The binder covers a largely hydrophobic stretch of helices and strands, edged with charged side chains, on a DUF4406 domain-containing protein from Actinomycetes. It is a 65-residue minibinder that lays two helices across this surface.

Target sequence: MSRSSFYNSEGYPDPTAYMATRHLDHPLLTVLDKPVVYICSPYSGDIKTNVRLARSFSAVAVAKSTVPIAPHLVFPQFMDDEDPLDRELAMQMNHILLSRCDEIWVYQPRISAGMKQEITWAKDAGLPVRFFDIDFTEVTR

Starting binder: DDDEEEKLEEAIDLLYDEITQAVIEEVTKIYEKNGKSPDDIEKKVEFVKEALEDMKEEVKALLKQ

The two are predicted to dock like this:
Amino acid sequence: MSRSSFYNSEGYPDPTAYMATRHLDHPLLTVLDKPVVYICSPYSGDIKTNVRLARSFSAVAVAKSTVPIAPHLVFPQFMDDEDPLDRELAMQMNHILLSRCDEIWVYQPRISAGMKQEITWAKDAGLPVRFFDIDFTEVTR
Amino acid sequence: DDDEEEKLEEAIDLLYDEITQAVIEEVTKIYEKNGKSPDDIEKKVEFVKEALEDMKEEVKALLKQ
């Protein structure tokens, strides 16, 4: 039942509607006393540095009593940046991952076009959007 | 607390199982729409499964620190 509500009547993902009802479909996540947070940080450019950034941001999230989801930790394993199909897959995977999160945490110093899309998805779903500076200290945007 | 940690890890396993199934379905749909062979789809699905497992295990490792 819950997995069918993730897809619209045409069989395509509808993560926004899923986010609105996920607590009804995932009782164990509801009793988990830790928010699940999407780590929104840059990927393209210096990939090794950006993966380390995502890992550091994730460690900060853990230290702040959350469960991080950080897709950029694993993108190098299956992404060819020159393959448009891989780009579409990455964007859809990120949307699915975000749909299972309670908040989005954004690395503010460098916000890419892909990150802007993720922020828009989170705002459309009514998720808290929190911005963090270069030191991973939360700031108001 | 070991009991709280085990409960948290079980919750993470369930979360990632659900994520993995949803992503596999999406990979399959995208690849089929683009004319990829069943063998190509199977290979990509396996890479994605391994990547999500690695993401899960890294999160668990961070939580144990």

Every structure and outcome here reflects a computed view of the interface, with nothing measured in a lab. Mutations are always in the binder, and each variant builds on the running best.

## Variant 1: E26D + L52F

Binder Glu26 rests against target Gln92 and Ile96, while Leu52 only grazes target Leu97. With E26D + L52F, the predicted verdict is impaired binding.

Asp26 keeps both partners, and Phe52 reaches target Val74, Met93 and Leu97. These contacts don't explain the loss, and the starting design stays.

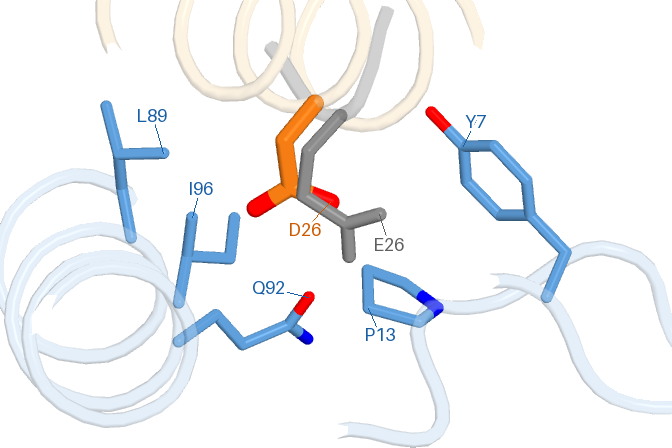
E26D near target Gln92 and Ile96, with the old side chain gray, the new one orange and target residues blue. Only one of the repeated predictions is pictured each time, with dashes for its possible hydrogen bonds; the discussion ignores those that don't recur across predictions.

## Variant 2: L15Y + E18H

Leu15 sits against target Leu29, Val36 and Arg100, and Glu18 hydrogen-bonds to target His26 and forms a salt bridge with Arg100. Predicted binding after L15Y + E18H is reduced.

Tyr15 reaches further across the target, but His18 offers Arg100 only a hydrogen bond. Bulk at position 15 may disturb the fit, since packing is lost elsewhere on both helices.

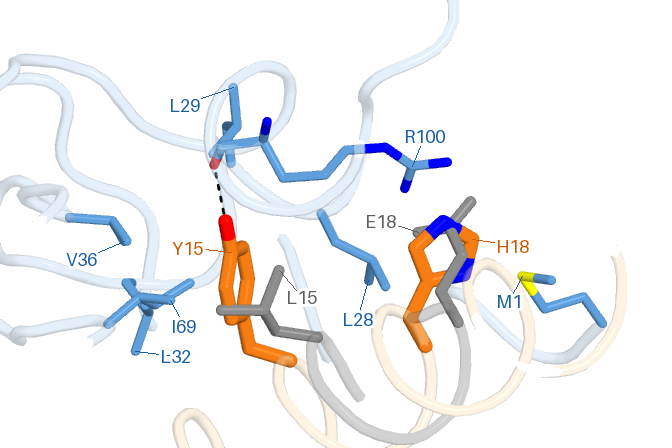
L15Y + E18H beside target Leu29, Val36 and Arg100.

## Variant 3: E58F + L63Q

Glu58 pairs with target Arg55, and Leu63 touches target Val62. Once E58F + L63Q is made, the modelled interaction is strengthened, giving a new running best.

Phe58 lies against target Arg55, Ser58 and Leu73, while Gln63 keeps Val62 and hydrogen-bonds to the target's Thr66 backbone. A ring covering nonpolar surface may outweigh a salt bridge, though either mutation could be responsible.

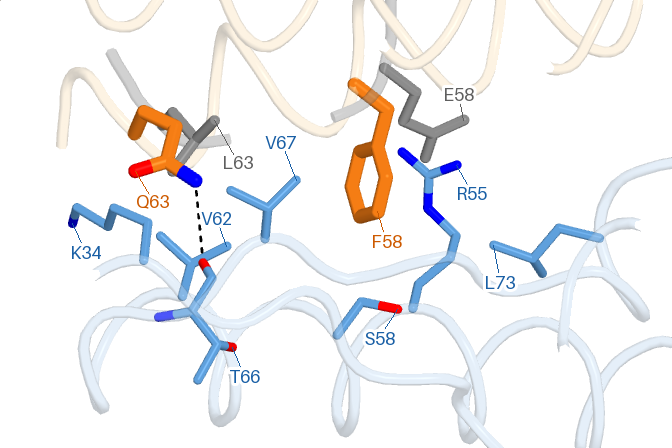
E58F + L63Q with target Arg55, Val62, Thr66 and Leu73.

## Variant 4: V59I + L62S

Val59 meets target Pro68, and Leu62 covers target Ser58, Ala59 and Val62. If V59I + L62S is introduced, binding is expected to suffer.

Ile59 still meets Pro68, but Ser62 keeps only Val62. The small, polar serine probably leaves too much of this patch uncovered.

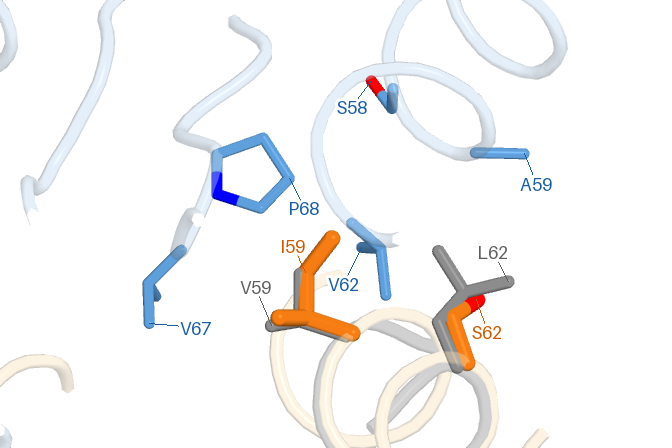
V59I + L62S facing target Ser58, Ala59, Val62 and Pro68.

## Variant 5: D17A + E18D + Y31F

Asp17 has no regular partner, Glu18 now engages target Tyr18 and Arg100 near the like-charged Asp25, and Tyr31 hydrogen-bonds to target Asp86. Computed binding after all three mutations is about unchanged, so none is kept.

Ala17 stays uninvolved, Asp18 retains the Arg100 salt bridge, and Phe31 leans on target Leu85. New packing may offset the lost hydrogen bonds.

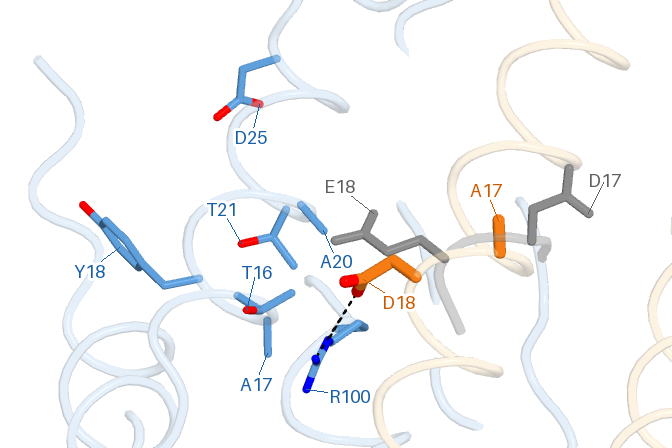
D17A + E18D near target Tyr18, Asp25 and Arg100.

## Variant 6: F47W + F58Y + Q63N

Phe47 touches target Phe78, Phe58 covers the target's Arg55 patch, and Gln63 bonds to target Thr66. With these three replaced, the predicted interaction is undermined.

Trp47 adds target Phe75, and Tyr58 trades Ser58 contact for a bond to Arg55's backbone. Asn63 seems too short to reach Thr66, one plausible cost.

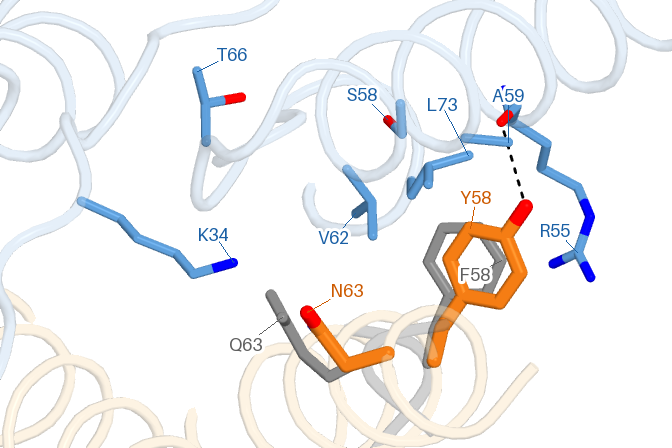
F58Y + Q63N around target Arg55, Val62, Thr66 and Leu73.

## Variant 7: K7E + E18D + I30Y

Lys7 brushes target Leu28 and Leu32, Glu18 engages target Tyr18 and Arg100, and Ile30 meets target Leu89 and Gln92. For K7E + E18D + I30Y, the computed verdict is weaker binding.

Glu7 skims target Val31, Asp18 keeps the salt bridge, and Tyr30 adds target Leu85 and Glu88. Some packing disappears elsewhere along the first helix, but no clear cause emerges.

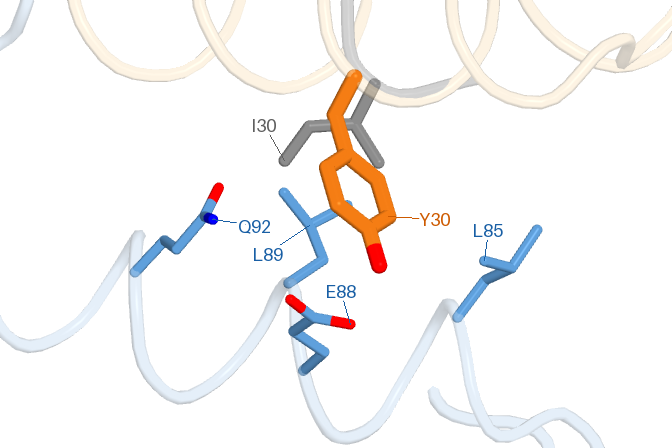
I30Y among target Leu85, Glu88, Leu89 and Gln92.

## Variant 8: I12F + K44Y + F58W

Ile12 contacts target Val67, Lys44 forms a salt bridge with target Asp86, and Phe58 spans target Arg55, Ser58 and Leu73. Predicted binding after these mutations is sharply reduced.

Phe12 and Trp58 add bulk without finding new partners, and Tyr44 settles on target Phe78. Losing the salt bridge likely contributes.

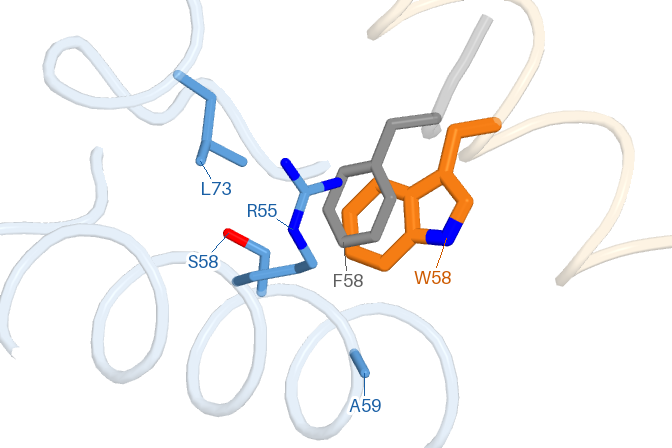
F58W against target Arg55, Ser58 and Leu73.

## Variant 9: E26M + I30L + D54E

Glu26 touches target Tyr7, Gln92 and Ile96, Ile30 meets target Leu89 and Gln92, and Asp54 currently lacks a stable partner. Once these mutations are made, the modelled interaction is stronger, and all three carry forward.

Met26 spreads over target Leu89, Gln92, Met93 and Ile96, and Leu30 covers target Leu85, Glu88 and Leu89. Glu54 hydrogen-bonds to target Gln77. Flexible, nonpolar methionine plausibly suits this greasy surface better than a carboxylate, and glutamate's extra reach at 54 may also help.

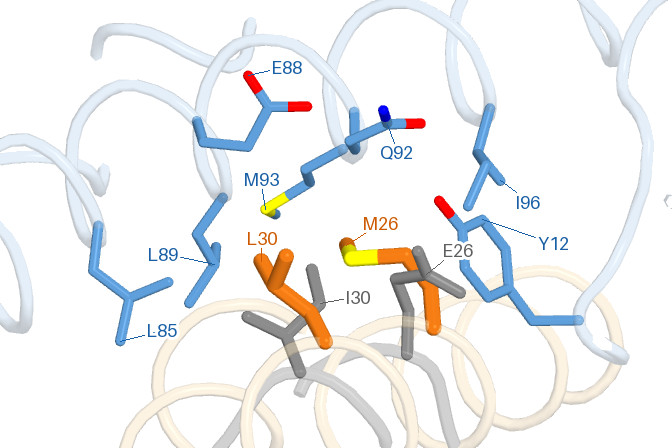
E26M + I30L along target Leu85, Leu89, Met93 and Ile96.

## Variant 10: E18R + K29D + Y31W

Glu18 now contacts target Ser4 and Tyr18, Lys29 lies on target Gly11 and Tyr12, and Tyr31 meets target Leu85, Asp86 and Leu89. The predicted verdict is little change, so the running best stays.

Arg18 and Asp29 hardly engage the target, while Trp31 keeps both leucines. The lost polar contacts appear dispensable here.

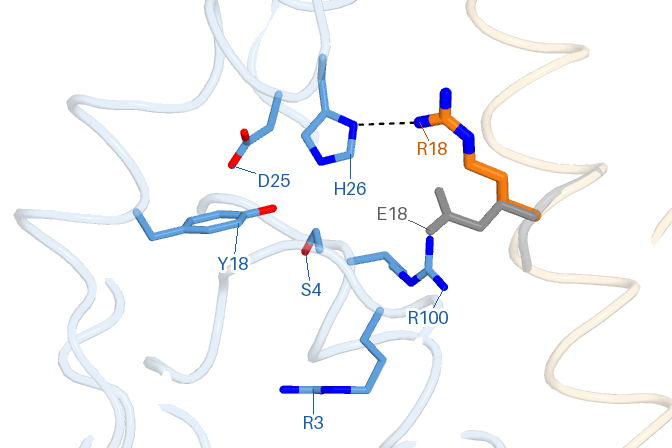
E18R near target Tyr18, His26 and Arg100.

## Variant 11: L15Q + M26L + V48P

Leu15 touches target Val36 and Arg100, Met26 covers the target's Met93 patch, and Val48 meets target Phe78. Expected binding after these mutations is greatly reduced.

The binder can no longer be placed reliably, leaving its contacts unknown. Proline may disrupt the second helix, and glutamine brings polarity to a hydrophobic site.

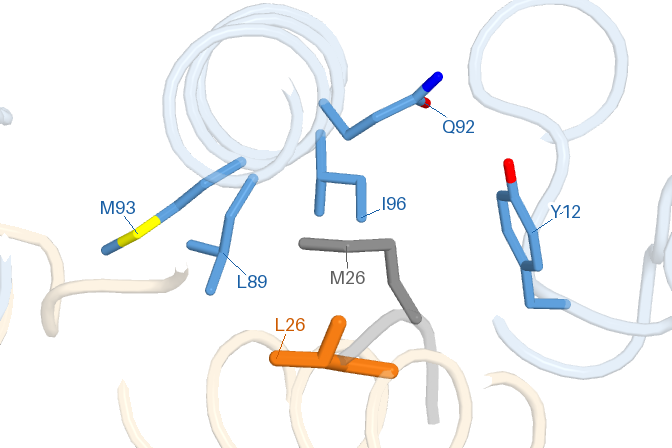
M26L, overlaid on the running best's pose, with target Leu89, Met93 and Ile96.

## Variant 12: V23R + V59A

Val23 nestles against target Met93 and Ile96, and Val59 against target Pro68. Once V23R + V59A is made, the predicted interaction is severely undermined.

No trustworthy bound arrangement emerges. A long, charged arginine probably cannot fit valine's nonpolar niche, and alanine may loosen the Pro68 contact.

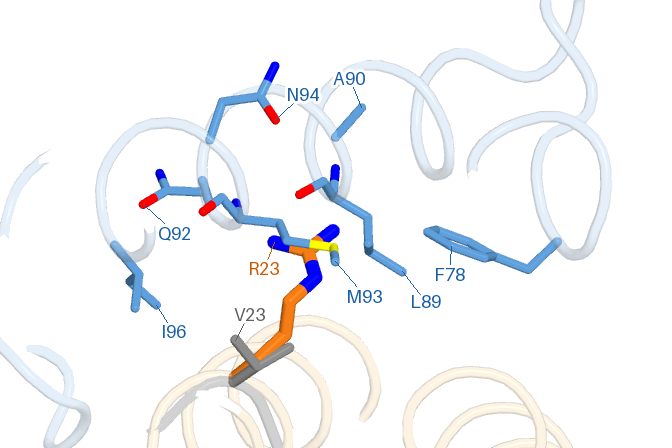
V23R, superimposed on the running best's pose, beside target Met93 and Ile96.

## Variant 13: E18D + A22G + K36R

Glu18 contacts target Ser4 and Tyr18, Ala22 touches target Pro13, and Lys36, in the binder's loop, rests on target Leu85. If these mutations are introduced, predicted binding stays about level, and they are not retained.

Asp18 and Arg36 form salt bridges with target Arg100 and Asp83, respectively, while Gly22 loses Pro13. The bridges may add little, or glycine may cancel their benefit.

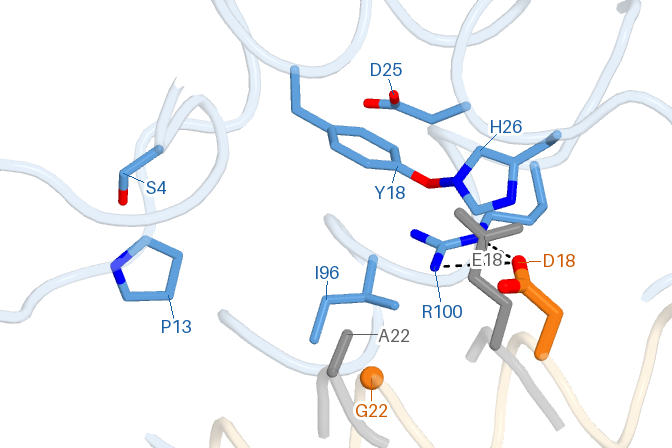
E18D + A22G with target Pro13, Tyr18 and Arg100.

## Variant 14: M26W + E54L + F58E

Met26 covers the target's Met93 patch, Glu54 bonds to target Gln77, and Phe58 spans target Arg55, Ser58 and Leu73. Computed binding after replacing them is much weaker.

Trp26 loses Met93, Leu54 cannot make the hydrogen bond, and Glu58 regains the Arg55 salt bridge but abandons Ser58 and Leu73. As in variant 3, this suggests packing matters more than charge at 58, though the effects are entangled.

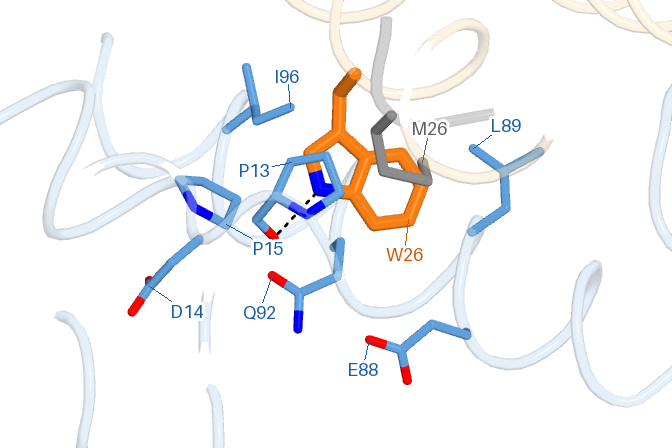
M26W among target Pro13, Glu88, Leu89 and Ile96.

## Variant 15: L15F + V48W + F58W

Leu15 meets target Val36 and Arg100, Val48 touches target Phe78, and Phe58 lies along target Arg55. Once all three are enlarged, the modelled interaction is weakened.

Phe15 adds target Leu28, Trp48 moves to target Phe75, Leu89 and Met93, and Trp58 leaves Arg55. Binder Tyr31 and Lys44 lose hydrogen bonds, suggesting that the bulk shifts the helices.

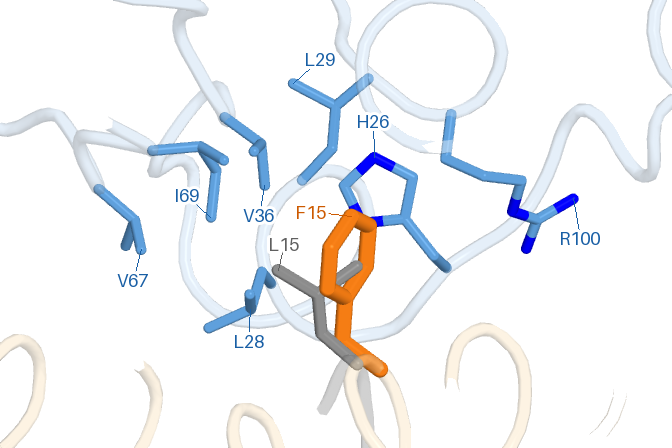
L15F beside target Leu28, Val36 and Arg100.

## Variant 16: Y16W + E18D + A51G

Tyr16 skims target Pro68 and Ile69, Glu18 contacts target Ser4 and Tyr18, and Ala51 sits on target Val74 and Phe78. The predicted verdict is improved binding, and the mutations are kept.

Trp16 settles onto Ile69, Asp18 pairs with target Arg100, and Gly51 makes only glancing contact. E18D also appears in variants that bring no gain, so the larger ring at 16 or extra room at 51 may matter more.

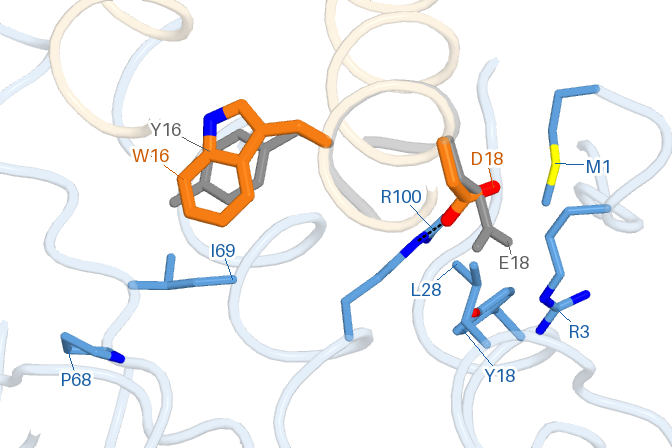
Y16W + E18D near target Pro68, Ile69 and Arg100.

## What this target wants

The best design is variant 16, carrying Y16W + E18D + E26M + I30L + A51G + D54E + E58F + L63Q. Its interface is confidently modelled, and its predicted binding is far better than the starting design's.

Final binder: DDDEEEKLEEAIDLLWDDITQAVIEMVTKLYEKNGKSPDDIEKKVEFVKEGLEEMKEFVKALQKQ

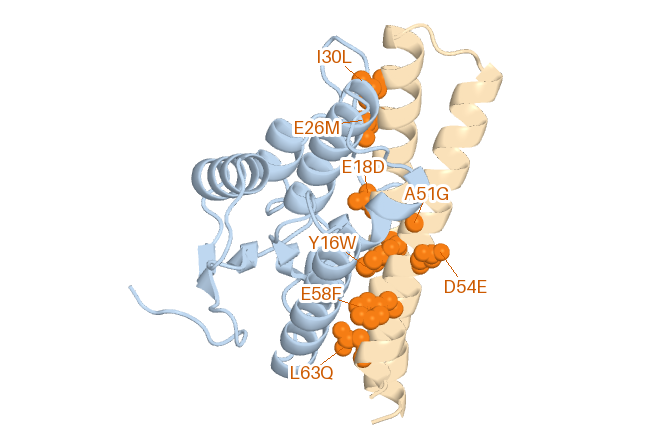
The final complex, with the target pale blue, the binder pale orange and side chains that differ from the start as orange spheres.

On the binder's first helix, the predictions favor moderately sized hydrophobic side chains: Leu15 against target Val36, and Ile19, Val23, Met26 and Leu30 along the target helix from Leu85 to Arg100. A larger ring finds room at 16, against target Ile69.

On the second helix, they favor Val48 on target Phe78, Phe58 between target Arg55 and Leu73, and Leu62 on target Val62. Binder Lys44, Glu54 and Gln63 supply polar groups long enough to reach target Asp86, Gln77 and the Thr66 backbone, respectively.

The predictions disfavor variants with charge at 23, proline at 48, small or polar replacements at 15 or 62, aromatics at 15, or rings larger than phenylalanine at 58. Position 18 is comparatively forgiving. Because mutations arrive in groups, each of these preferences remains an inference.